Side-chain replacements in a minibinder for an XdhC Rossmann domain-containing protein

The target was an XdhC Rossmann domain-containing protein from Actinomycetes, possibly a single domain of it.

Target sequence: MTTGRRGRLAVMAASDHDPACDVAHGFSEAPPTERTLVAVFASPVAAHLLSYGADLRFRAVLVEPDPRRATEAGLDPAVEVVTSMPKLDTDTDVVVTDHHRDELGEVLRDALLHPARWIGVMGNPRHPGPHIEALAALGVPASEVERVHRPVGLNIGSRTPPEIAIATLAGLLADRNGRPGGFEF

Starting binder sequence: GPSFADIFYIYIDRFYDAIDRGDFRRARRAAERLYRYVDRNPEDAIPYRAHFRQFRRNVRYYFLAAARRR

Here is the predicted structure of the unmutated complex.
């Protein structure tokens, strides 16, 4: 409804079309992207998160040290499964979906060795995150521990695993795009 | 005495309890006390900075939402 401030120039170049509009209407596919979504530990939330991530054309990876848990999760066939943290680059988001695992500190330390774009741990924002003590016990400096986000996702009152996965991905997209998320513009 | 973490989460918990009850004055007070505590303890706050930034954004949201209910 609100118009912007004055002085908008019409497009002056030969390019009159809006590529984002073409994509929205299905006239063109989005540009290729090397975006990677890593979920750590098999869980109902991780399964939904990775399935939705694959639909959004993320490279979807599960890191699960226990192969039996990965098998039992019933993952989308597009999901790559590994038992330890792979190399991560600046286009990779890492979401730890179960903070009760004994491996929590080690998997986060391994993720922190890389220039991952974003690393976070799911958990109740009203309770201390066990990752801080776990990383401190492994000798990880406070400045590196700070790289781990908690809580994660948009505040939409999520209650179910698929809702939590949606909130998480929407938050990651907003963060990637430099947008506030929710109704703030 | 209580740790940084103990105080940090006490104020967060008080904030959300107050929001749940619709007591926006108490919620604001809890948030302001947490801001002061973090400001006075900058080294202890380092590992909590990501959480603190997110909390500040949530506080802002709740007070904007309260204004809209007018």
């Amino acid at each position: 409804m609100t118009t912007g401030r004055r002085g908008r120039l019409a497009v002056m170049a030969a390019s009159d079309h809006d590529p984002a509009c073409d994509v929205a209407h299905g006239f063109s596919e989005a540009p290729p992207t090397e975006r990677t979504l890593v979920a750590v530990f098999a869980s109902p939330v991780a399964a939904h998160l990775l399935s939705y991530g694959a639909d959004l054309r993320f490279r979807a990876v599960l890191v699960e040290p226990d192969p039996r848990r990965a098998t039992e999760a019933g993952l989308d066939p597009a999901v790559e499964v590994v038992t330890s943290m792979p190399k991560l680059d600046t286009d990779t988001d890492v979401v730890v979906t179960d903070h009760h695992r004994d491996e929590l500190g080690e998997v986060l330390r391994d993720a922190l060795l890389h220039p991952a774009r974003w690393i976070g741990v799911m958990g109740n924002p009203r309770h201390p995150g066990p990752h801080i003590e776990a990383l401190a016990a492994l000798g990880v400096p406070a400045s590196e521990v700070e790289r781990v986000h908690r809580p994660v996702g948009l505040n939409i009152g999520s209650r179910t695993p698929p809702e939590i996965a949606i909130a998480t991905l929407a938050g990651l997209l907003a963060d990637r795009n430099g947008r506030p998320g929710g109704f703030e513009f | 005495g209580p740790s940084f973490a103990d105080i940090f989460y006490i104020y967060i918990d008080r904030f959300y309890d107050a929001i749940d009850r619709g007591d926006f004055r108490r919620a604001r007070r809890a948030a302001e006390r947490l801001y002061r505590y973090v400001d006075r303890n900058p080294e202890d706050a380092i590992p909590y900075r990501a959480h603190f930034r997110q909390f500040r954004r949530n506080v802002r949201y709740y007070f904007l939402a309260a204004a809209r209910r007018r």

The target–binder complexes were modeled by computer, so every structure and binding outcome here is a prediction, not a measurement.

The first variant changed the binder's tyrosine 9 to isoleucine, tyrosine 16 to glutamine and asparagine 58 to isoleucine. On helix 1, Tyr9 had rested against the target's loop residues His127 and Pro128, and Tyr16 against its Arg126. Asn58, on helix 3, had grazed the target's Asn155. The variant ranked worse than the starting design and was dropped. It could not be placed reliably on the target. Losing both aromatic rings may have left the loop poorly covered, though no replacement was tested separately.

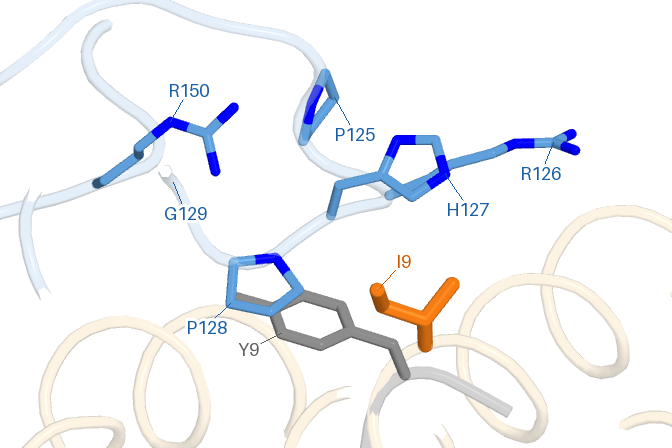
Tyrosine 9 to isoleucine near the target's Arg126, His127 and Pro128, with the old side chain gray, the new one orange and target residues blue. These views use one predicted model apiece and draw its polar contacts as dashes; a bond that most other predictions lack is treated as absent in the text.

The next variant changed alanine 50 to proline and histidine 51 to glutamate, both on helix 3. Ala50 had touched the target's His149, and His51 its Pro125, Arg150 and Pro151. The pair was predicted to improve binding and became the best design so far. Pro50 lay against the target's Glu146 and Val148, while Glu51 packed on Arg150 and formed a salt bridge with it. The binder's Arg49 stopped packing on Glu146 but kept its salt bridge there. Charge pairing and the proline's rigid ring could each have contributed.

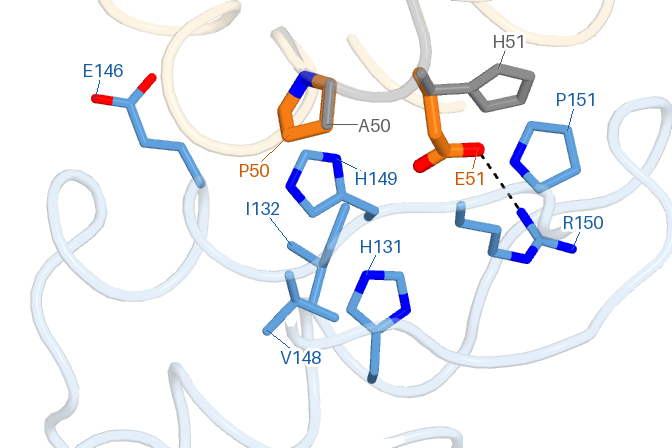
Alanine 50 to proline and histidine 51 to glutamate, with the target's Glu146, Val148, His149 and Arg150.

Isoleucine 46 to arginine followed, at a helix 3 position that had leaned on the target's Ala142 and Glu146. This variant ranked far lower than the best design so far. No dependable binding mode emerged. A compact hydrophobic side chain probably suited this spot on the target's helix better than a long, charged one.

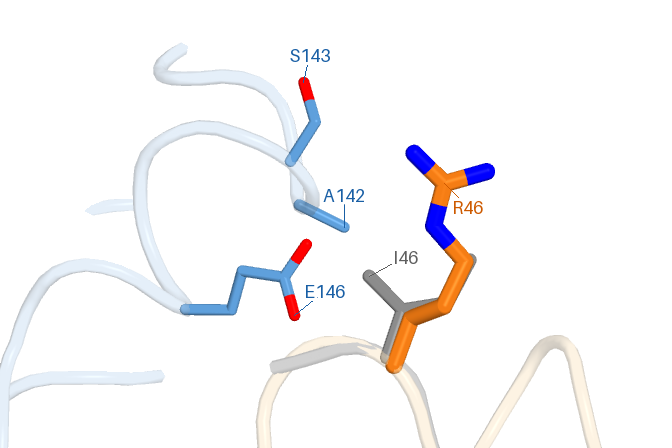
Isoleucine 46 to arginine, overlaid on the earlier pose beside the target's Ala142, Ser143 and Glu146.

Another single replacement took tyrosine 9 to tryptophan, enlarging the ring that had lain on the target's His127 and Pro128. It was predicted to impair binding severely and was not kept. The binder's position became uncertain, leaving no contacts to explain why tryptophan fared poorly in this sequence.

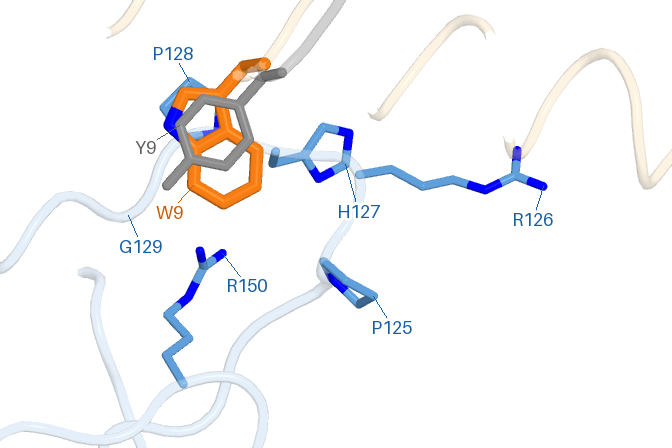
Tyrosine 9 to tryptophan near the target's Arg126, His127 and Pro128.

Aspartate 17 to glutamine, tyrosine 48 to aspartate and glutamine 54 to tryptophan were then combined. Asp17, on helix 1, had only brushed the target's Arg126. On helix 3, Tyr48 had covered the target's Ile132 and Gln54 had met its Pro151. The combination ranked much worse. The model offered no trustworthy placement. A charge facing hydrophobic Ile132 or excess bulk beside Pro151 could have been responsible.

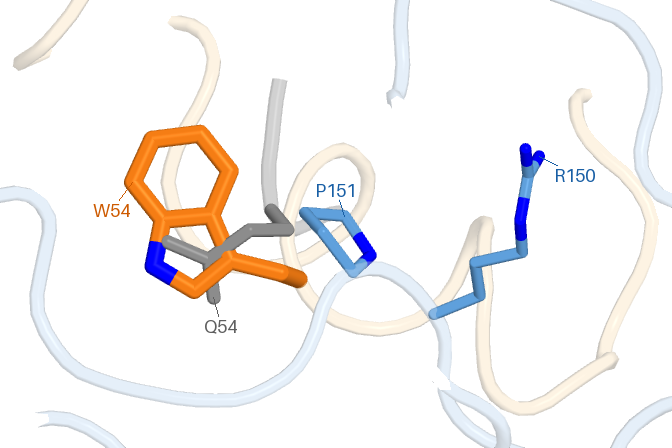
Glutamine 54 to tryptophan, overlaid on the earlier pose beside the target's Arg150 and Pro151.

The following variant changed isoleucine 12 to tryptophan, tyrosine 62 to asparagine and leucine 64 to lysine. Ile12, on helix 1, had skimmed the target's Pro125 and Arg126. On helix 3, Tyr62 by then only grazed the target's Asn155, and Leu64 had no lasting contact. This variant ranked lower and was set aside. Trp12 packed on Arg126 and hydrogen-bonded to its backbone, while Asn62 and Lys64 stayed clear of the target. However, the binder lost Tyr9's packing on His127 and Asp13's salt bridge to Arg126, so the new ring may have displaced useful neighbors.

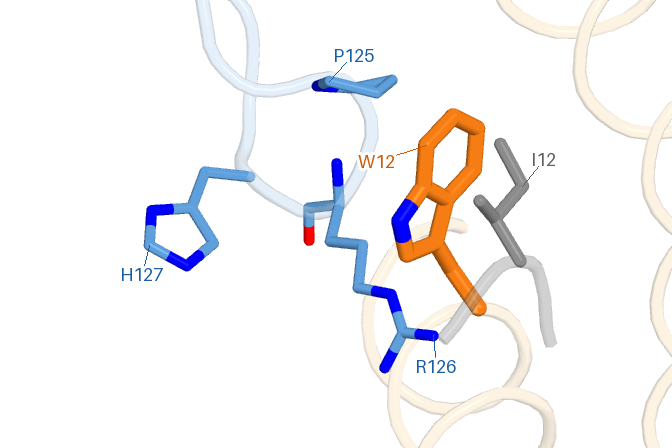
Isoleucine 12 to tryptophan, with the target's Pro125, Arg126 and His127.

Arginine 49 to glutamate came next, together with leucine 64 to alanine. Arg49 had formed a salt bridge with the target's Glu146, whereas Leu64 had not engaged the target. Predicted binding was greatly impaired. The complex had no reliable arrangement. Turning an attractive charge pair into a repulsive one was the likelier cause, although trimming Leu64 might have affected the binder's own fold.

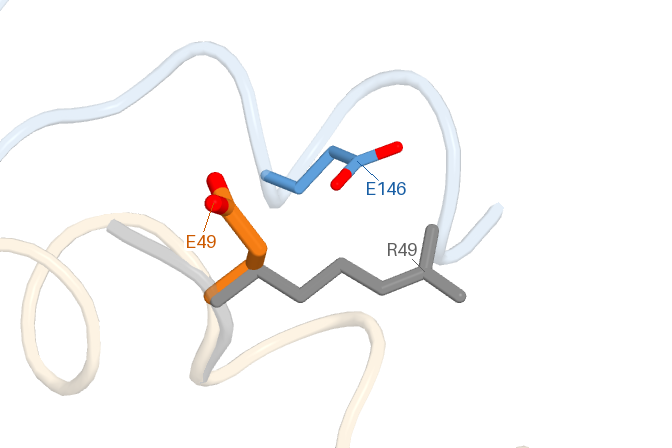
Arginine 49 to glutamate, overlaid on the earlier pose beside the target's Glu146.

Tyrosine 9 to arginine again replaced the ring on the target's His127 and Pro128. The variant ranked about level with the best design so far, which stayed in place. Arg9 retained only the Pro128 contact, but the binder's Phe8 now reached Pro128, Ile12 packed on Arg126, and Arg49 regained its packing on Glu146. These gains may have offset the lost contact with His127.

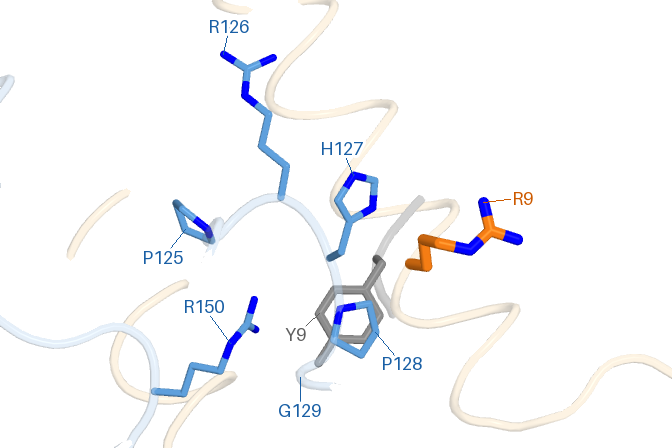
Tyrosine 9 to arginine near the target's Arg126, His127 and Pro128.

Tyrosine 62 to leucine was then tried alone, at the position that had marginal contact with the target's Asn155. It ranked higher and was carried forward in the best design so far. Leu62 made no persistent contact with the target, so the interface did not explain the gain. Leucine favors helices and may have steadied helix 3.

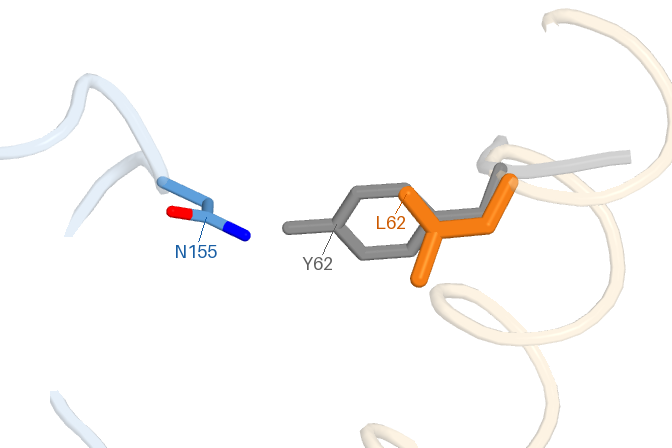
Tyrosine 62 to leucine near the target's Asn155.

Aspartate 17 to alanine removed a negative charge at the fringe of the target's Arg126. Predicted binding was essentially unchanged, and the replacement was not adopted. Ala17 still brushed Arg126, and the binder's Pro50 picked up a contact with the target's His149. The aspartate had apparently contributed little.

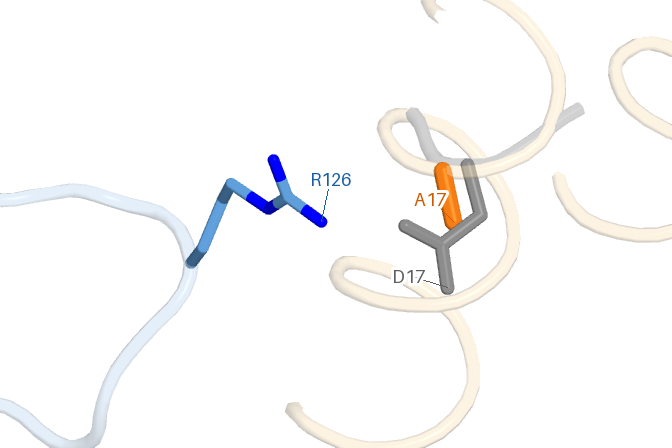
Aspartate 17 to alanine near the target's Arg126.

The next variant changed aspartate 13 to tyrosine, tyrosine 16 to glutamate and glutamate 51 to glutamine. Asp13 and Glu51 had formed salt bridges with the target's Arg126 and Arg150, respectively, and Tyr16 had lain along Arg126. It ranked far worse. The binder moved to a different site, where Tyr13 met the target's Pro44, Val45 and Pro161, and Glu16 hydrogen-bonded to its His99 and Asn124. Gln51 hydrogen-bonded to the target's Arg69 and Asp98 and packed on His100 and Arg101. Loosening the hold on both Arg126 and Arg150 probably left too little to secure the original site.

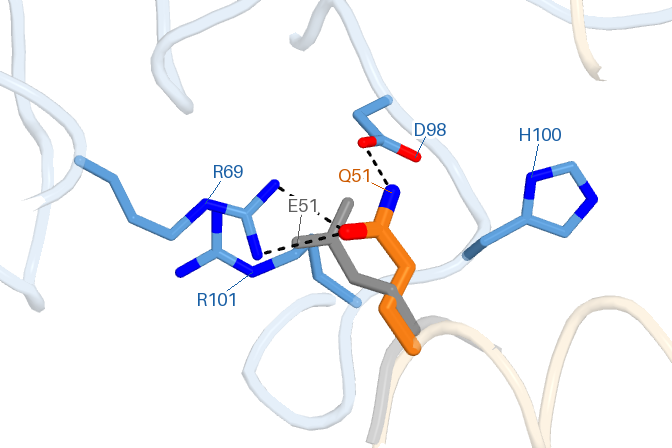
Glutamate 51 to glutamine beside the target's Arg69, Asp98, His100 and Arg101, with the earlier binder overlaid on the variant.

Tyrosine 9 to lysine, aspartate 20 to glutamate and proline 50 to leucine were also tried together. Tyr9 had covered the target's His127 and Pro128, Asp20 had paired with its Arg126, and Pro50 had sat against its Glu146 and Val148. The set was predicted to impair binding sharply. No credible complex resulted. Since arginine had been tolerated at position 9, a positive charge there seemed an insufficient explanation. Leucine may have been too large at position 50, or the longer acid at position 20 poorly aligned.

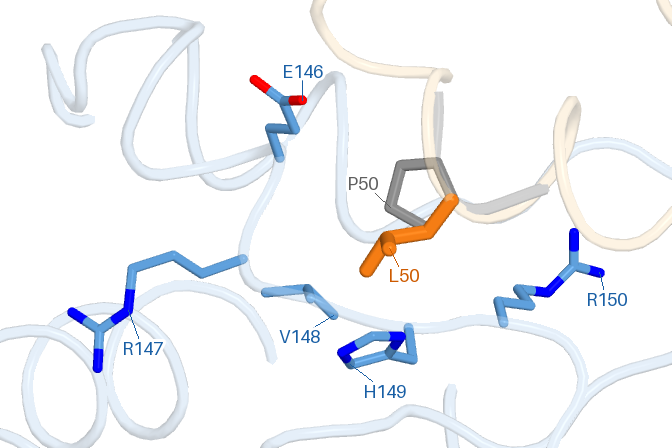
Proline 50 to leucine, overlaid on the earlier pose beside the target's Glu146, Val148 and His149.

Isoleucine 12 to valine was paired with isoleucine 46 to arginine. Ile12 had lightly touched the target's Pro125 and Arg126, and Ile46 had rested on its Ala142 and Glu146. The pair ranked much lower. Val12 kept the same faint contacts, while Arg46 packed on the target's Ser143 and formed a salt bridge with Glu146, but no longer covered Ala142. Together with the earlier result for Arg46 alone, this suggested that an added salt bridge could not make up for the isoleucine's hydrophobic fit.

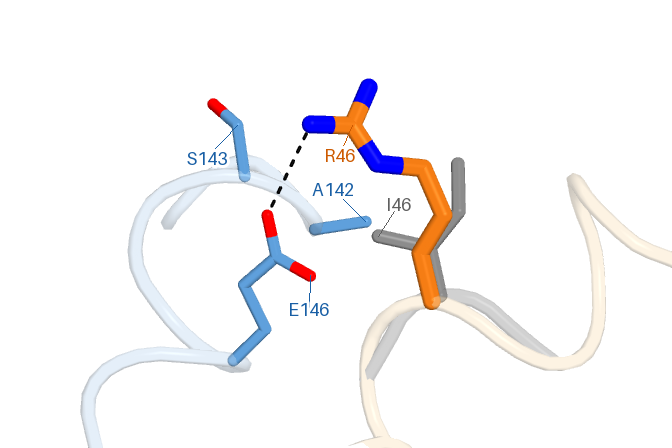
Isoleucine 46 to arginine, with the target's Ala142, Ser143 and Glu146.

A further variant changed aspartate 17 to tryptophan and isoleucine 46 to tryptophan. Asp17 had been at the edge of the target's Arg126, and Ile46 against its Ala142 and Glu146. This design ranked far worse than the best design so far. Its placement was unresolved. Either ring could have interfered, but arginine and tryptophan were both larger than isoleucine, hinting at limited room at position 46.

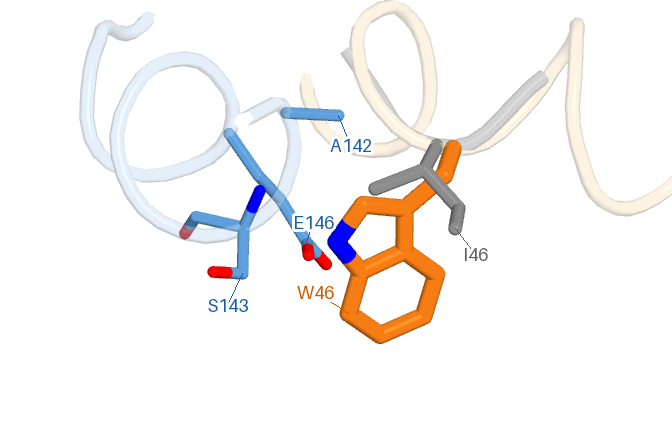
Isoleucine 46 to tryptophan, overlaid on the earlier pose beside the target's Ala142, Ser143 and Glu146.

Tyrosine 9 to tryptophan was then combined with aspartate 13 to glutamine and glutamine 54 to alanine. Tyr9 had lain on the target's His127 and Pro128, Asp13 had formed a salt bridge with its Arg126, and Gln54 had touched its Pro151. The combination was predicted to improve binding and became the best design so far. Trp9 spanned Arg126, His127 and Pro128, which Gln13 only brushed, giving up the salt bridge. Ala54 kept the Pro151 contact, and the binder's Pro50 added one with His149. Because tryptophan alone had ranked far worse, its effect seemed to depend on context. Gln13, one helical turn away, may have accommodated the ring, but Ala54 and Leu62 also distinguished the two variants.

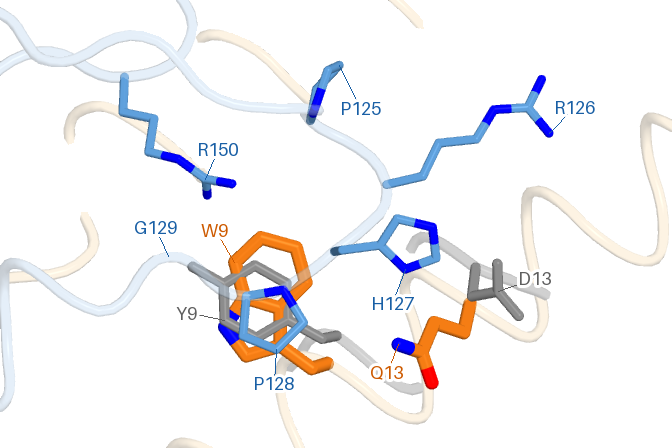
Tyrosine 9 to tryptophan and aspartate 13 to glutamine, with the target's Arg126, His127 and Pro128.

Proline 47 to glycine, arginine 49 to methionine and arginine 53 to glutamine altered helix 3 together. Pro47 had nestled against the target's Ile132, Ala142 and Val145, Arg49 had paired with its Glu146, and Arg53 had grazed its His149. The variant ranked far lower. The model could not settle on a placement. Stripping the proline ring from a hydrophobic patch and removing the salt bridge were both plausible causes.

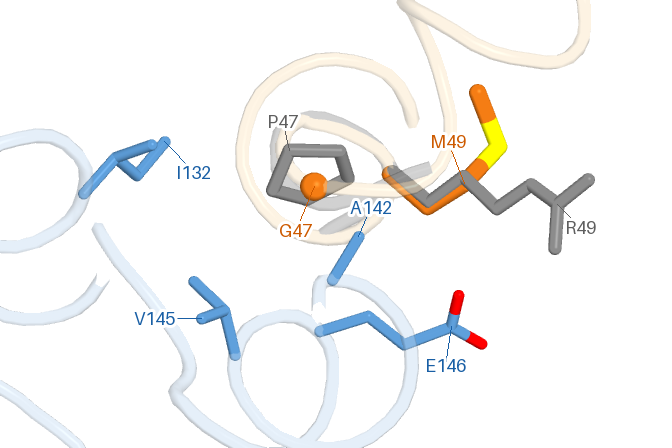
Proline 47 to glycine and arginine 49 to methionine, overlaid on the earlier pose beside the target's Ile132, Ala142, Val145 and Glu146.

Tyrosine 48 to phenylalanine removed the hydroxyl from the ring that had covered the target's Ile132. It ranked about the same and was not taken forward. Phe48 preserved the contact, suggesting that the hydroxyl was dispensable.

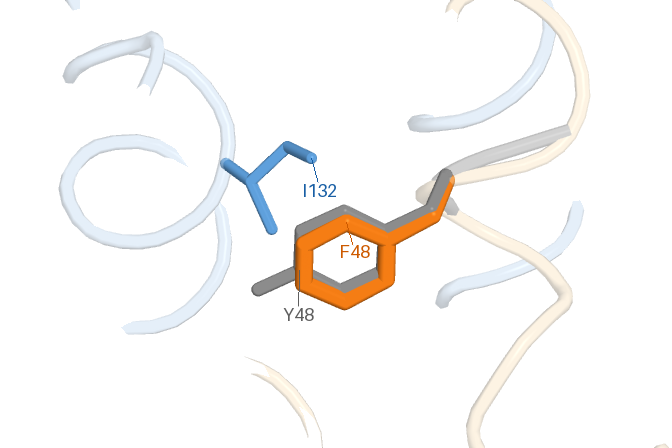
Tyrosine 48 to phenylalanine beside the target's Ile132.

The best design overall carried Trp9, Gln13, Pro50, Glu51, Ala54 and Leu62. It ranked far better than the start and had a confidently predicted interface, in which the unchanged Asn58 hydrogen-bonded to the target's Asn155.

Final binder sequence: GPSFADIFWIYIQRFYDAIDRGDFRRARRAAERLYRYVDRNPEDAIPYRPEFRAFRRNVRYLFLAAARRR

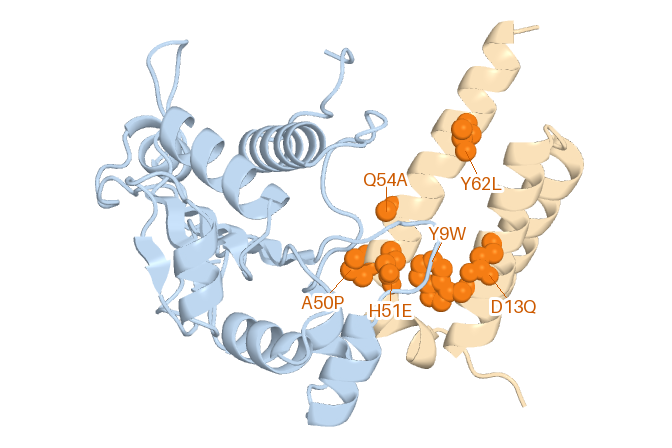
The final complex, with the target pale blue, the binder pale orange and side chains that differ from the start as orange spheres.

On helix 3, the predictions favored compact hydrophobic residues against the target's Ile132, Ala142 and Val145: the binder's Ile46 and Pro47, supported by tyrosine or phenylalanine at position 48. Beside these, they favored complementary charges, with the binder's Arg49 facing Glu146 and its Glu51 facing Arg150, and small side chains in Pro50 and Ala54 along the target's loop from Val148 to Pro151. Leucine was preferred to tyrosine at position 62 despite making no steady contact.

On helix 1, the predictions favored covering the target's Arg126, His127 and Pro128, with Tyr16 and Asp20 holding the arginine. Position 9 accepted tyrosine or arginine, and tryptophan was favored only alongside Gln13, Ala54 and Leu62. The clearest thing to avoid was arginine at position 46. Evidence from combined replacements also argued against bulky residues at positions 12, 46, 50 and 54, an acid at 48 or 49, and loss of Pro47 or Tyr16. New contacts did not ensure a better prediction, particularly when they came at the expense of existing ones.